Q: What surface of the target, a nitrate reductase from unclassified Deltaproteobacteria, does this nanobody cover?

The target sequence: MQDSSTYFKIVSLLLQYPDDAYIRVLPELVSAVGHLHPGRERTAIEAFLTEVKNRKAIQLQERYTAAFDLNPSTTLNMTYHKWGDGEKRAAALTRLQRIYMGAGYERETGELPDYLPLMLEFMASVPEAQQFETIRQCLKGLETVVDRLRQIAPPYAELLNPLVDIFRDRTAAGIE

The starting nanobody: EVQLVESGGGLVQAGGSLRLSCVASGITVSDNFLAWYRQPPGNERDWVATIFRSYIKYADSVKGRFTVSRDNAKNTLYLQMNSLEPEDTATYYCWDADSEIWGQGTLVTVSS

Predicted complex (target, then binder):
Amino acid sequence: MQDSSTYFKIVSLLLQYPDDAYIRVLPELVSAVGHLHPGRERTAIEAFLTEVKNRKAIQLQERYTAAFDLNPSTTLNMTYHKWGDGEKRAAALTRLQRIYMGAGYERETGELPDYLPLMLEFMASVPEAQQFETIRQCLKGLETVVDRLRQIAPPYAELLNPLVDIFRDRTAAGIE
Amino acid sequence: EVQLVESGGGLVQAGGSLRLSCVASGITVSDNFLAWYRQPPGNERDWVATIFRSYIKYADSVKGRFTVSRDNAKNTLYLQMNSLEPEDTATYYCWDADSEIWGQGTLVTVSS
């Protein structure tokens, strides 16, 4: 769907480290939000953009580092939350890489294949990719990460909360 | 248990056509991310084509000549290969992304 692709792309960009390039792209993101249907996704992005505008770059960078670089329990490397480190995680990373290659998706970053902004960009580029079993399995831990983020970086938790509904395991979670 | 079995390979003249089949069990071809790969003699496996629901993608080297399709009733993935060239000579494999299972492969030889 058009809205899902735009939504994933915007969230992918907002989850990156807030360097100079990040700041320069914000006006384009504000414009792109207007292409989203009214709803939880659009509201969450608008709230996050408002919060970003009210902060200096160094404040945004410190928050990113505290949330994602210094705290393994909220890392954006999503296979870690499900498989930990070791052989099972290494196998999941290889599988993701093959999926990207098989979809003709070329990564231009040094990040691992399970880096959430990268997974979101992939899902924005490849229709229905959010339905890949491997993608859904990697993101089953997202609700736990969001719950933890509510404690240490509430703006990121609120940004990511609509994704939890998309990737929630309906059978395991009992959410109906 | 996921199992993929390729068939339909053989010897064909340049310019000819061939259809490969990949019969799947343990997965559903309509739902899974499936791909064709090929391994030319003495070389690494190269990606050929991917199908996932409505998403289809081809390697540049086969675009316009090869068509991937499915028959859901037979749980079978197909690769229709037209305008074959000697460079298409390879063992062709189907692959399921979620299980990482490969078929045993089927040899295609394209003669001048």

A: The site is a patch of helices and adjoining loops, mixing nonpolar and charged side chains, though the starting nanobody has no reliable placement on it. All structures and outcomes here are model predictions, and experiments might show something different. Numbering is sequential along each chain. Each mutant is compared with the parent, the best design so far.

Q: Would the binder bind better or worse after F33Y/A97Y/D98H?

A: Worse, by prediction, so the parent stays. The edits add a hydroxyl in CDR1 and two rings in CDR3. Neither design settles convincingly on the target, so contacts cannot explain the loss.

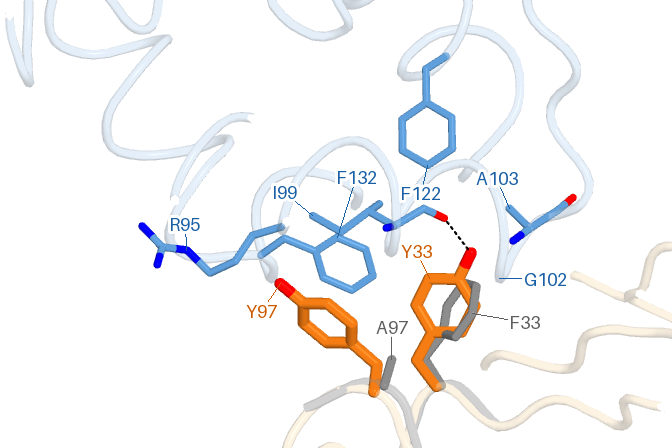
F33Y and A97Y near target I99, G102 and F132, with the old binder laid onto the new pose (old side chains gray, new ones orange, target residues blue). Each close-up shows one of several predicted models, with close polar atoms joined by dashes; the text follows the consensus of the predictions, so the two can differ.

Q: Say we engineer R53K/D98K into the binder. Gain, loss, or no real change?

A: No real change is predicted. K53 in CDR2 forms a salt bridge with target E128, while K98 in CDR3 only grazes target E133. The parent has no dependable contacts to compare, and it stays.

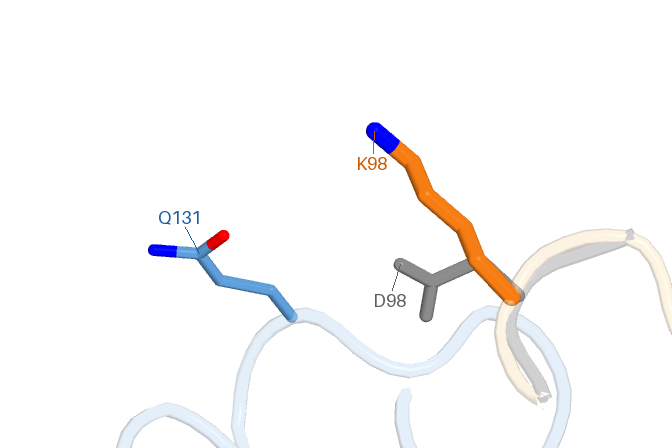
D98K beside target Q131, with the old binder laid onto the new pose.

Q: Is the F52W/Y55K/D98P mutant a stronger binder than the parent, or a weaker one?

A: A stronger one in the model, and it becomes the parent. The binder now has a defined position. W52 in CDR2 lies against target E128, while K55 finds no lasting partner. P98 rests on target F132 and makes a backbone hydrogen bond with target E133. Proline may help by stiffening CDR3, but the edits share the credit.

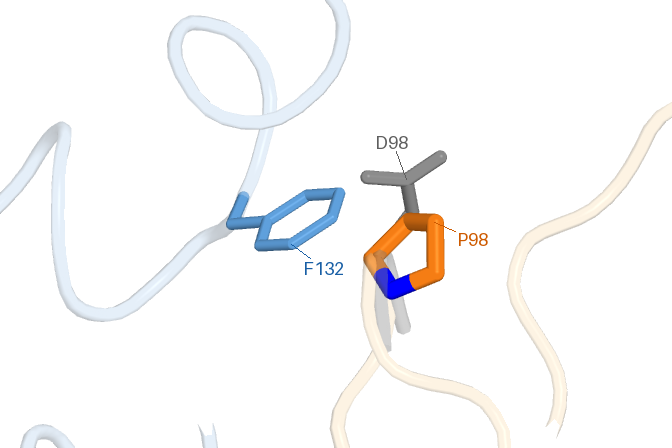
D98P beside target F132, with the old binder laid onto the new pose.

Q: Is the effect of F33K/K57L on affinity positive, negative, or null?

A: Strongly negative, as computed. The parent's F33 nestles against target G102, A103, V126 and F132, while K57 in CDR2 brushes target A103 and G104. The mutant has no trustworthy placement. A charge in that nonpolar patch is a plausible cause, though K57L may contribute.

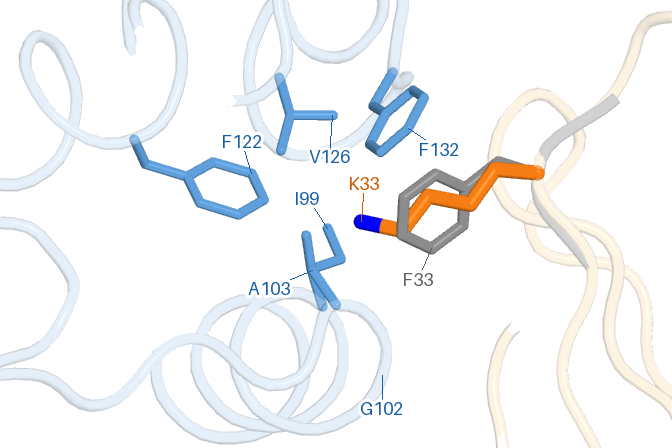
F33K near target G102, A103, V126 and F132, with the mutant laid onto the parent's pose.

Q: What does F33L/W52F/P98I do to binding?

A: It is predicted to impair binding severely. The parent's contacts from F33 to the nonpolar patch, W52 to target E128 and P98 to target F132 and E133 give way to an uncertain arrangement. All three replacements are hydrophobic, which suggests that shape or loop rigidity matters too.

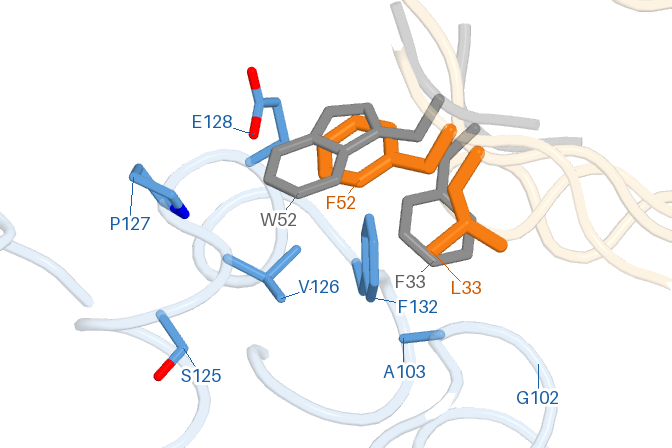
F33L and W52F near target A103, V126, E128 and F132.

Q: Can F33E be regarded as beneficial for engaging the target?

A: No, it is modelled as highly detrimental, and the binder loses its defined position. This edit isolates position 33. Target G102, A103, V126 and F132 offer a phenyl ring a nonpolar surface, but probably give a carboxylate nothing to replace the water it sheds.

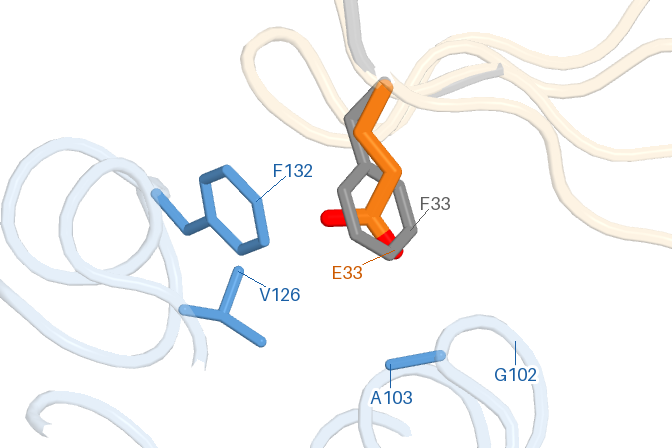
F33E near target G102, A103, V126 and F132, with the mutant laid onto the parent's pose.

Q: Would binding be better or worse after W95T/E100A?

A: Far worse, by prediction. In the parent's CDR3, W95 leans on target R98 and I99, and E100 makes a salt bridge with target R95 and a hydrogen bond to target T134. The mutant gives up both a large ring and a charge, and cannot be placed reliably. Either edit could be responsible.

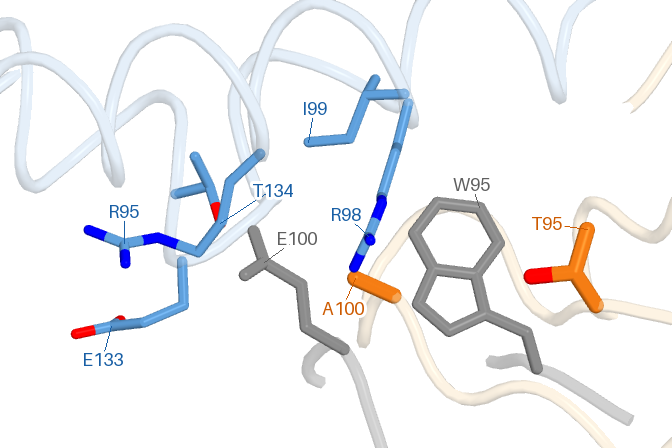
W95T and E100A near target R95, R98, I99 and T134.

Q: Say we introduce E100D. Gain, loss, or no real change?

A: A predicted gain, and this mutant becomes the parent. Aspartate keeps the charge on a shorter side chain, trading the salt bridge and hydrogen bond for glancing contact with target R95 and T134. Elsewhere, binder K57 gains a hydrogen bond to the backbone of target A103. The binder may sit more comfortably, but the local contacts do not explain the gain.

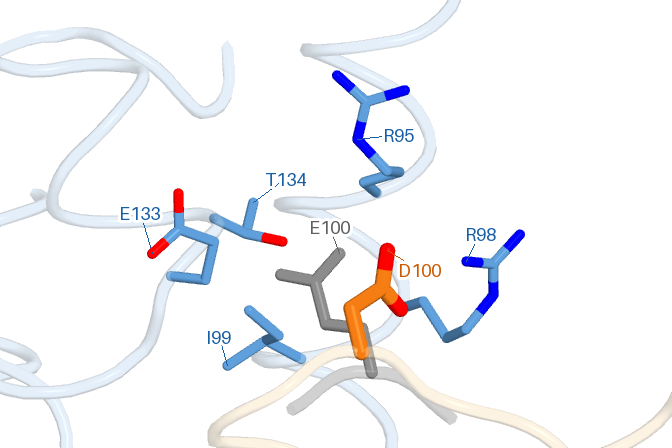
E100D near target R95, R98 and T134.

Q: Does K57Q make a stronger binder or a weaker one?

A: Neither; it should bind equivalently, and K57 stays. Lysine hydrogen-bonds to the backbone of target A103, and glutamine to that of target G104. A neutral polar group seems to serve as well as a charge here.

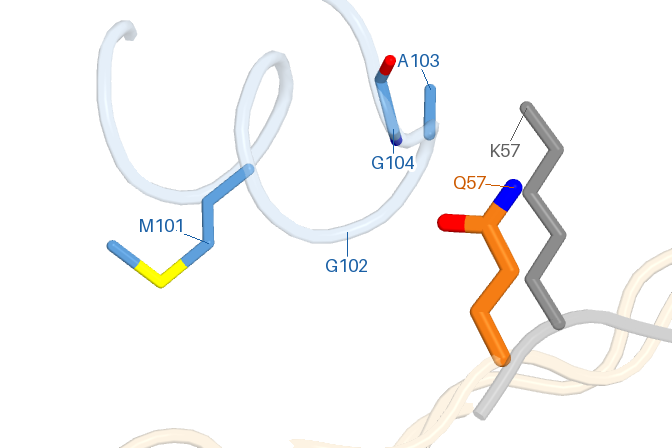
K57Q near target A103 and G104.

Q: Is the effect of K57R/D100N positive, negative, or null?

A: Negative for predicted affinity. R57 exchanges lysine's bond to target A103 for hydrogen bonds to the backbone of target M101 and G102, and lies along target A103 and G104. N100 presses against target R95, which aspartate only skims. Losing a negative charge near the target's arginines may outweigh the added contacts, but neither edit is isolated.

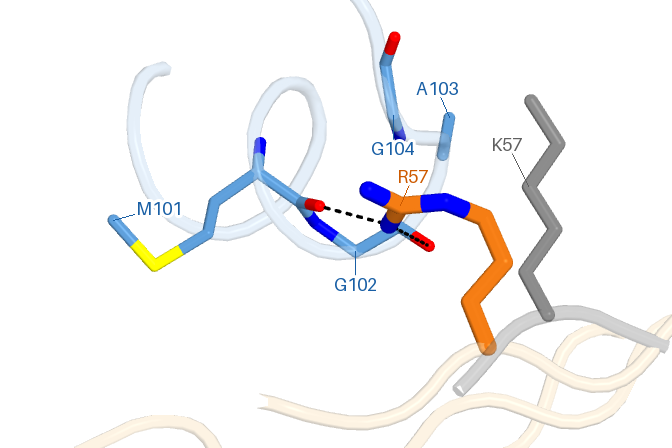
K57R near target M101, G102, A103 and G104.

Q: What does K55Y/A97V do to binding?

A: It enhances modelled binding, and both edits carry forward. Where K55 has no stable partner, the restored Y55 covers target A103, V126 and E128, hydrogen-bonding to the A103 backbone and, through its own backbone, to E128. A97 touches target F132, whereas V97 meets target R98 and G102.

The whole binder shifts as well. Its F33 reaches target I99, its framework Y37 moves a hydrogen bond from the backbone of target R98 to that of M101, its T50 slides from target G102 to A103, and its W47 leaves G102.

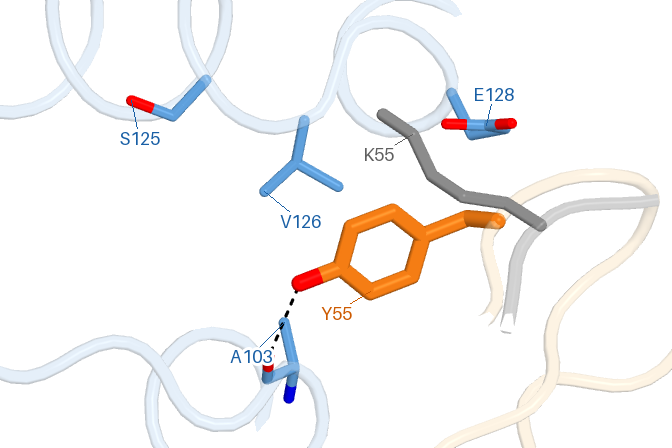
K55Y near target A103, V126 and E128, with the old binder laid onto the new pose.

Q: Can V97D/D100Y be regarded as beneficial?

A: No, it is predicted to be very detrimental, with no credible placement left. In this parent, V97 sits against target R98 and G102, and D100 forms a salt bridge with R98. The edits put a charge into a packed position and remove the acid from that bridge, and either could be costly.

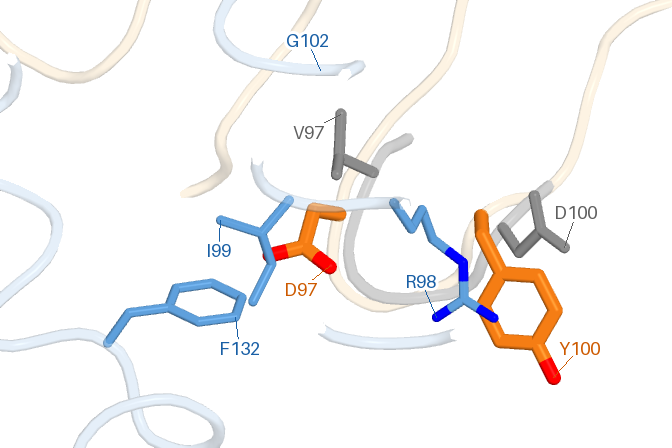
V97D and D100Y near target R98, I99 and G102, with the mutant laid onto the parent's pose.

Q: Would the binder do better or worse with V97A?

A: Much worse, in the model. Trimming the valine that meets target R98 and G102 leaves the binder's position unresolved. Earlier parents manage with A97, so the need for bulk seems specific to the arrangement with Y55. It also follows that K55Y alone does not account for the preceding gain.

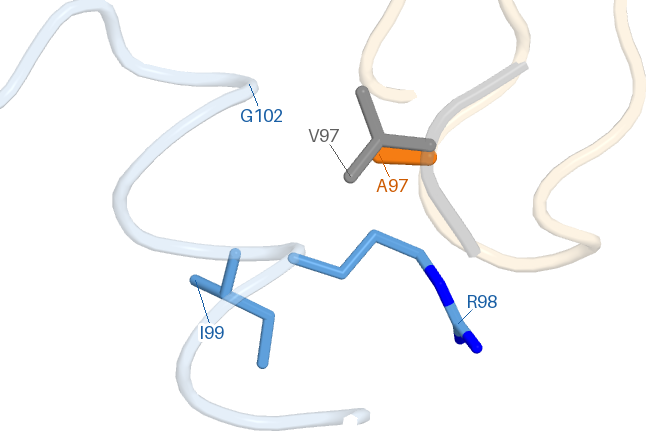
V97A near target R98, I99 and G102, with the mutant laid onto the parent's pose.

Q: Say we make Y55A. Gain, loss, or no real change?

A: A predicted loss. Alanine still touches target E128, but gives up tyrosine's hydrogen bonds and its packing with target A103 and V126. Binder W52 also loses target A129, and binder S54 its hydrogen bond to E128. The tyrosine appears to hold this part of CDR2 against the target.

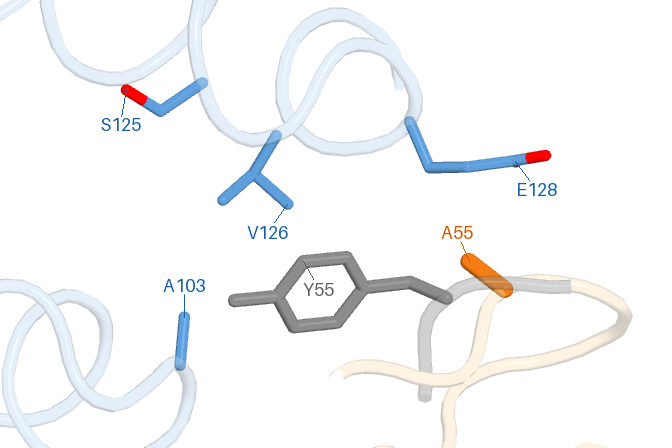
Y55A near target A103, V126 and E128.

Q: Is S54T/V97A stronger or weaker than the parent?

A: Far weaker, as computed. The parent's S54 hydrogen-bonds to target E128 and its V97 meets target R98 and G102, while the mutant has no dependable fit. V97A alone causes a large drop, so all we learn about threonine is that it does not rescue it.

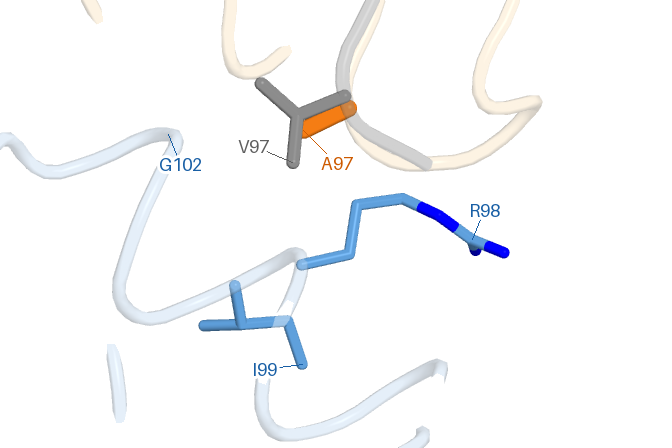
V97A near target R98, I99 and G102, with the mutant laid onto the parent's pose.

Q: Is the effect of W52G/V97Y positive, negative, or null?

A: Positive for predicted affinity, and both edits are kept. W52 spans target E128, A129 and F132, whereas G52 scarcely reaches E128. Y97 leaves valine's partners, target R98 and G102, to lie against I99, F132 and T134, hydrogen-bonding to T134 and to the backbone of E133 and T134.

Binder F33 moves from target I99 and G102 toward V126 and E128, binder A35 meets G102, and Y55 stops packing against E128. Removing tryptophan may make room for this rearrangement, though neither edit is tested alone. Y97 also appears in the losing first mutant, so its value probably depends on its surroundings.

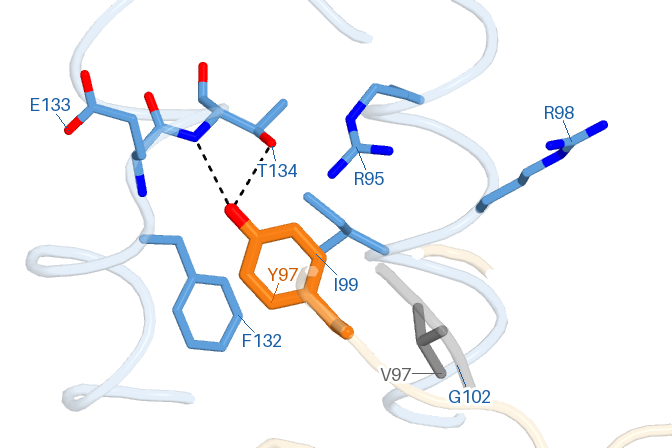
V97Y near target I99, F132, E133 and T134.

Q: What does A35G/Y55F/K57Y do to binding?

A: It greatly impairs predicted binding, and the placement becomes uncertain. The edits remove the CDR1 methyl touching target G102, the hydroxyl of a tyrosine bonded to the target A103 backbone, and the lysine now bonded to the target G104 backbone. All three affect one short stretch of the target, and their shares cannot be separated.

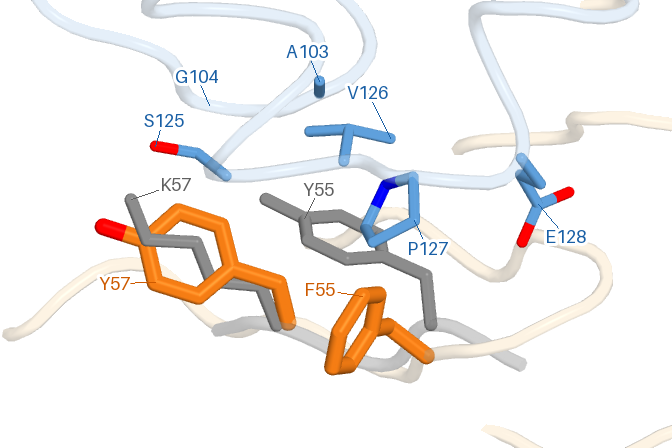
Y55F and K57Y near target A103, G104 and V126, with the mutant laid onto the parent's pose.

Q: Which design comes out best overall?

A: The W52G/V97Y mutant, which differs from the start by F52G/A97Y/D98P/E100D. It is predicted to bind far better than the start, with a confidently modelled interface.

Its sequence: EVQLVESGGGLVQAGGSLRLSCVASGITVSDNFLAWYRQPPGNERDWVATIGRSYIKYADSVKGRFTVSRDNAKNTLYLQMNSLEPEDTATYYCWDYPSDIWGQGTLVTVSS

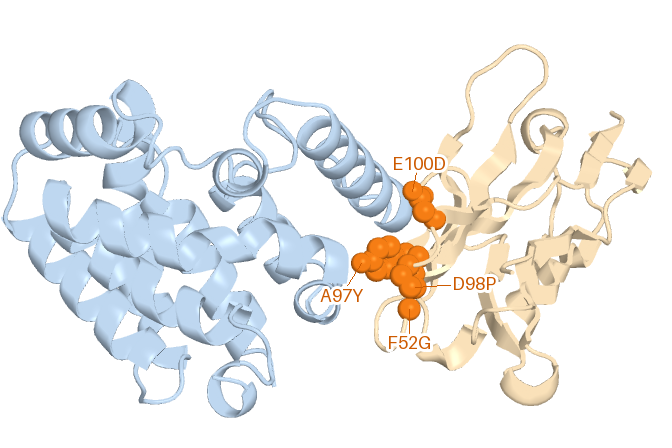
The whole final complex, with the target pale blue, the binder pale orange and side chains that differ from the start as orange spheres.

Q: What does this target want from a binder?

A: The predictions favor rings on its nonpolar surface: binder F33 against target A103, V126 and F132, W95 against R98 and G102, and Y97 against I99, F132 and T134, with glycine alongside at binder position 52.

They favor hydrogen bonds to the exposed backbone of target M101 to G104, supplied by binder Y37, W47, T50, Y55 and K57, with A35 resting on G102. Glutamine does as well at 57 in the one parent tested. The backbone of binder R53 and S54 holds target E128, that of P98 bonds to target R95, and the short acid D100 pairs with target R95 and R98.

The clearest things to avoid are an acid at binder position 33 and, in the Y55/V97 design, alanine at either of those positions. Every mutant that removes the acid at 100 also fares worse, though always alongside another edit.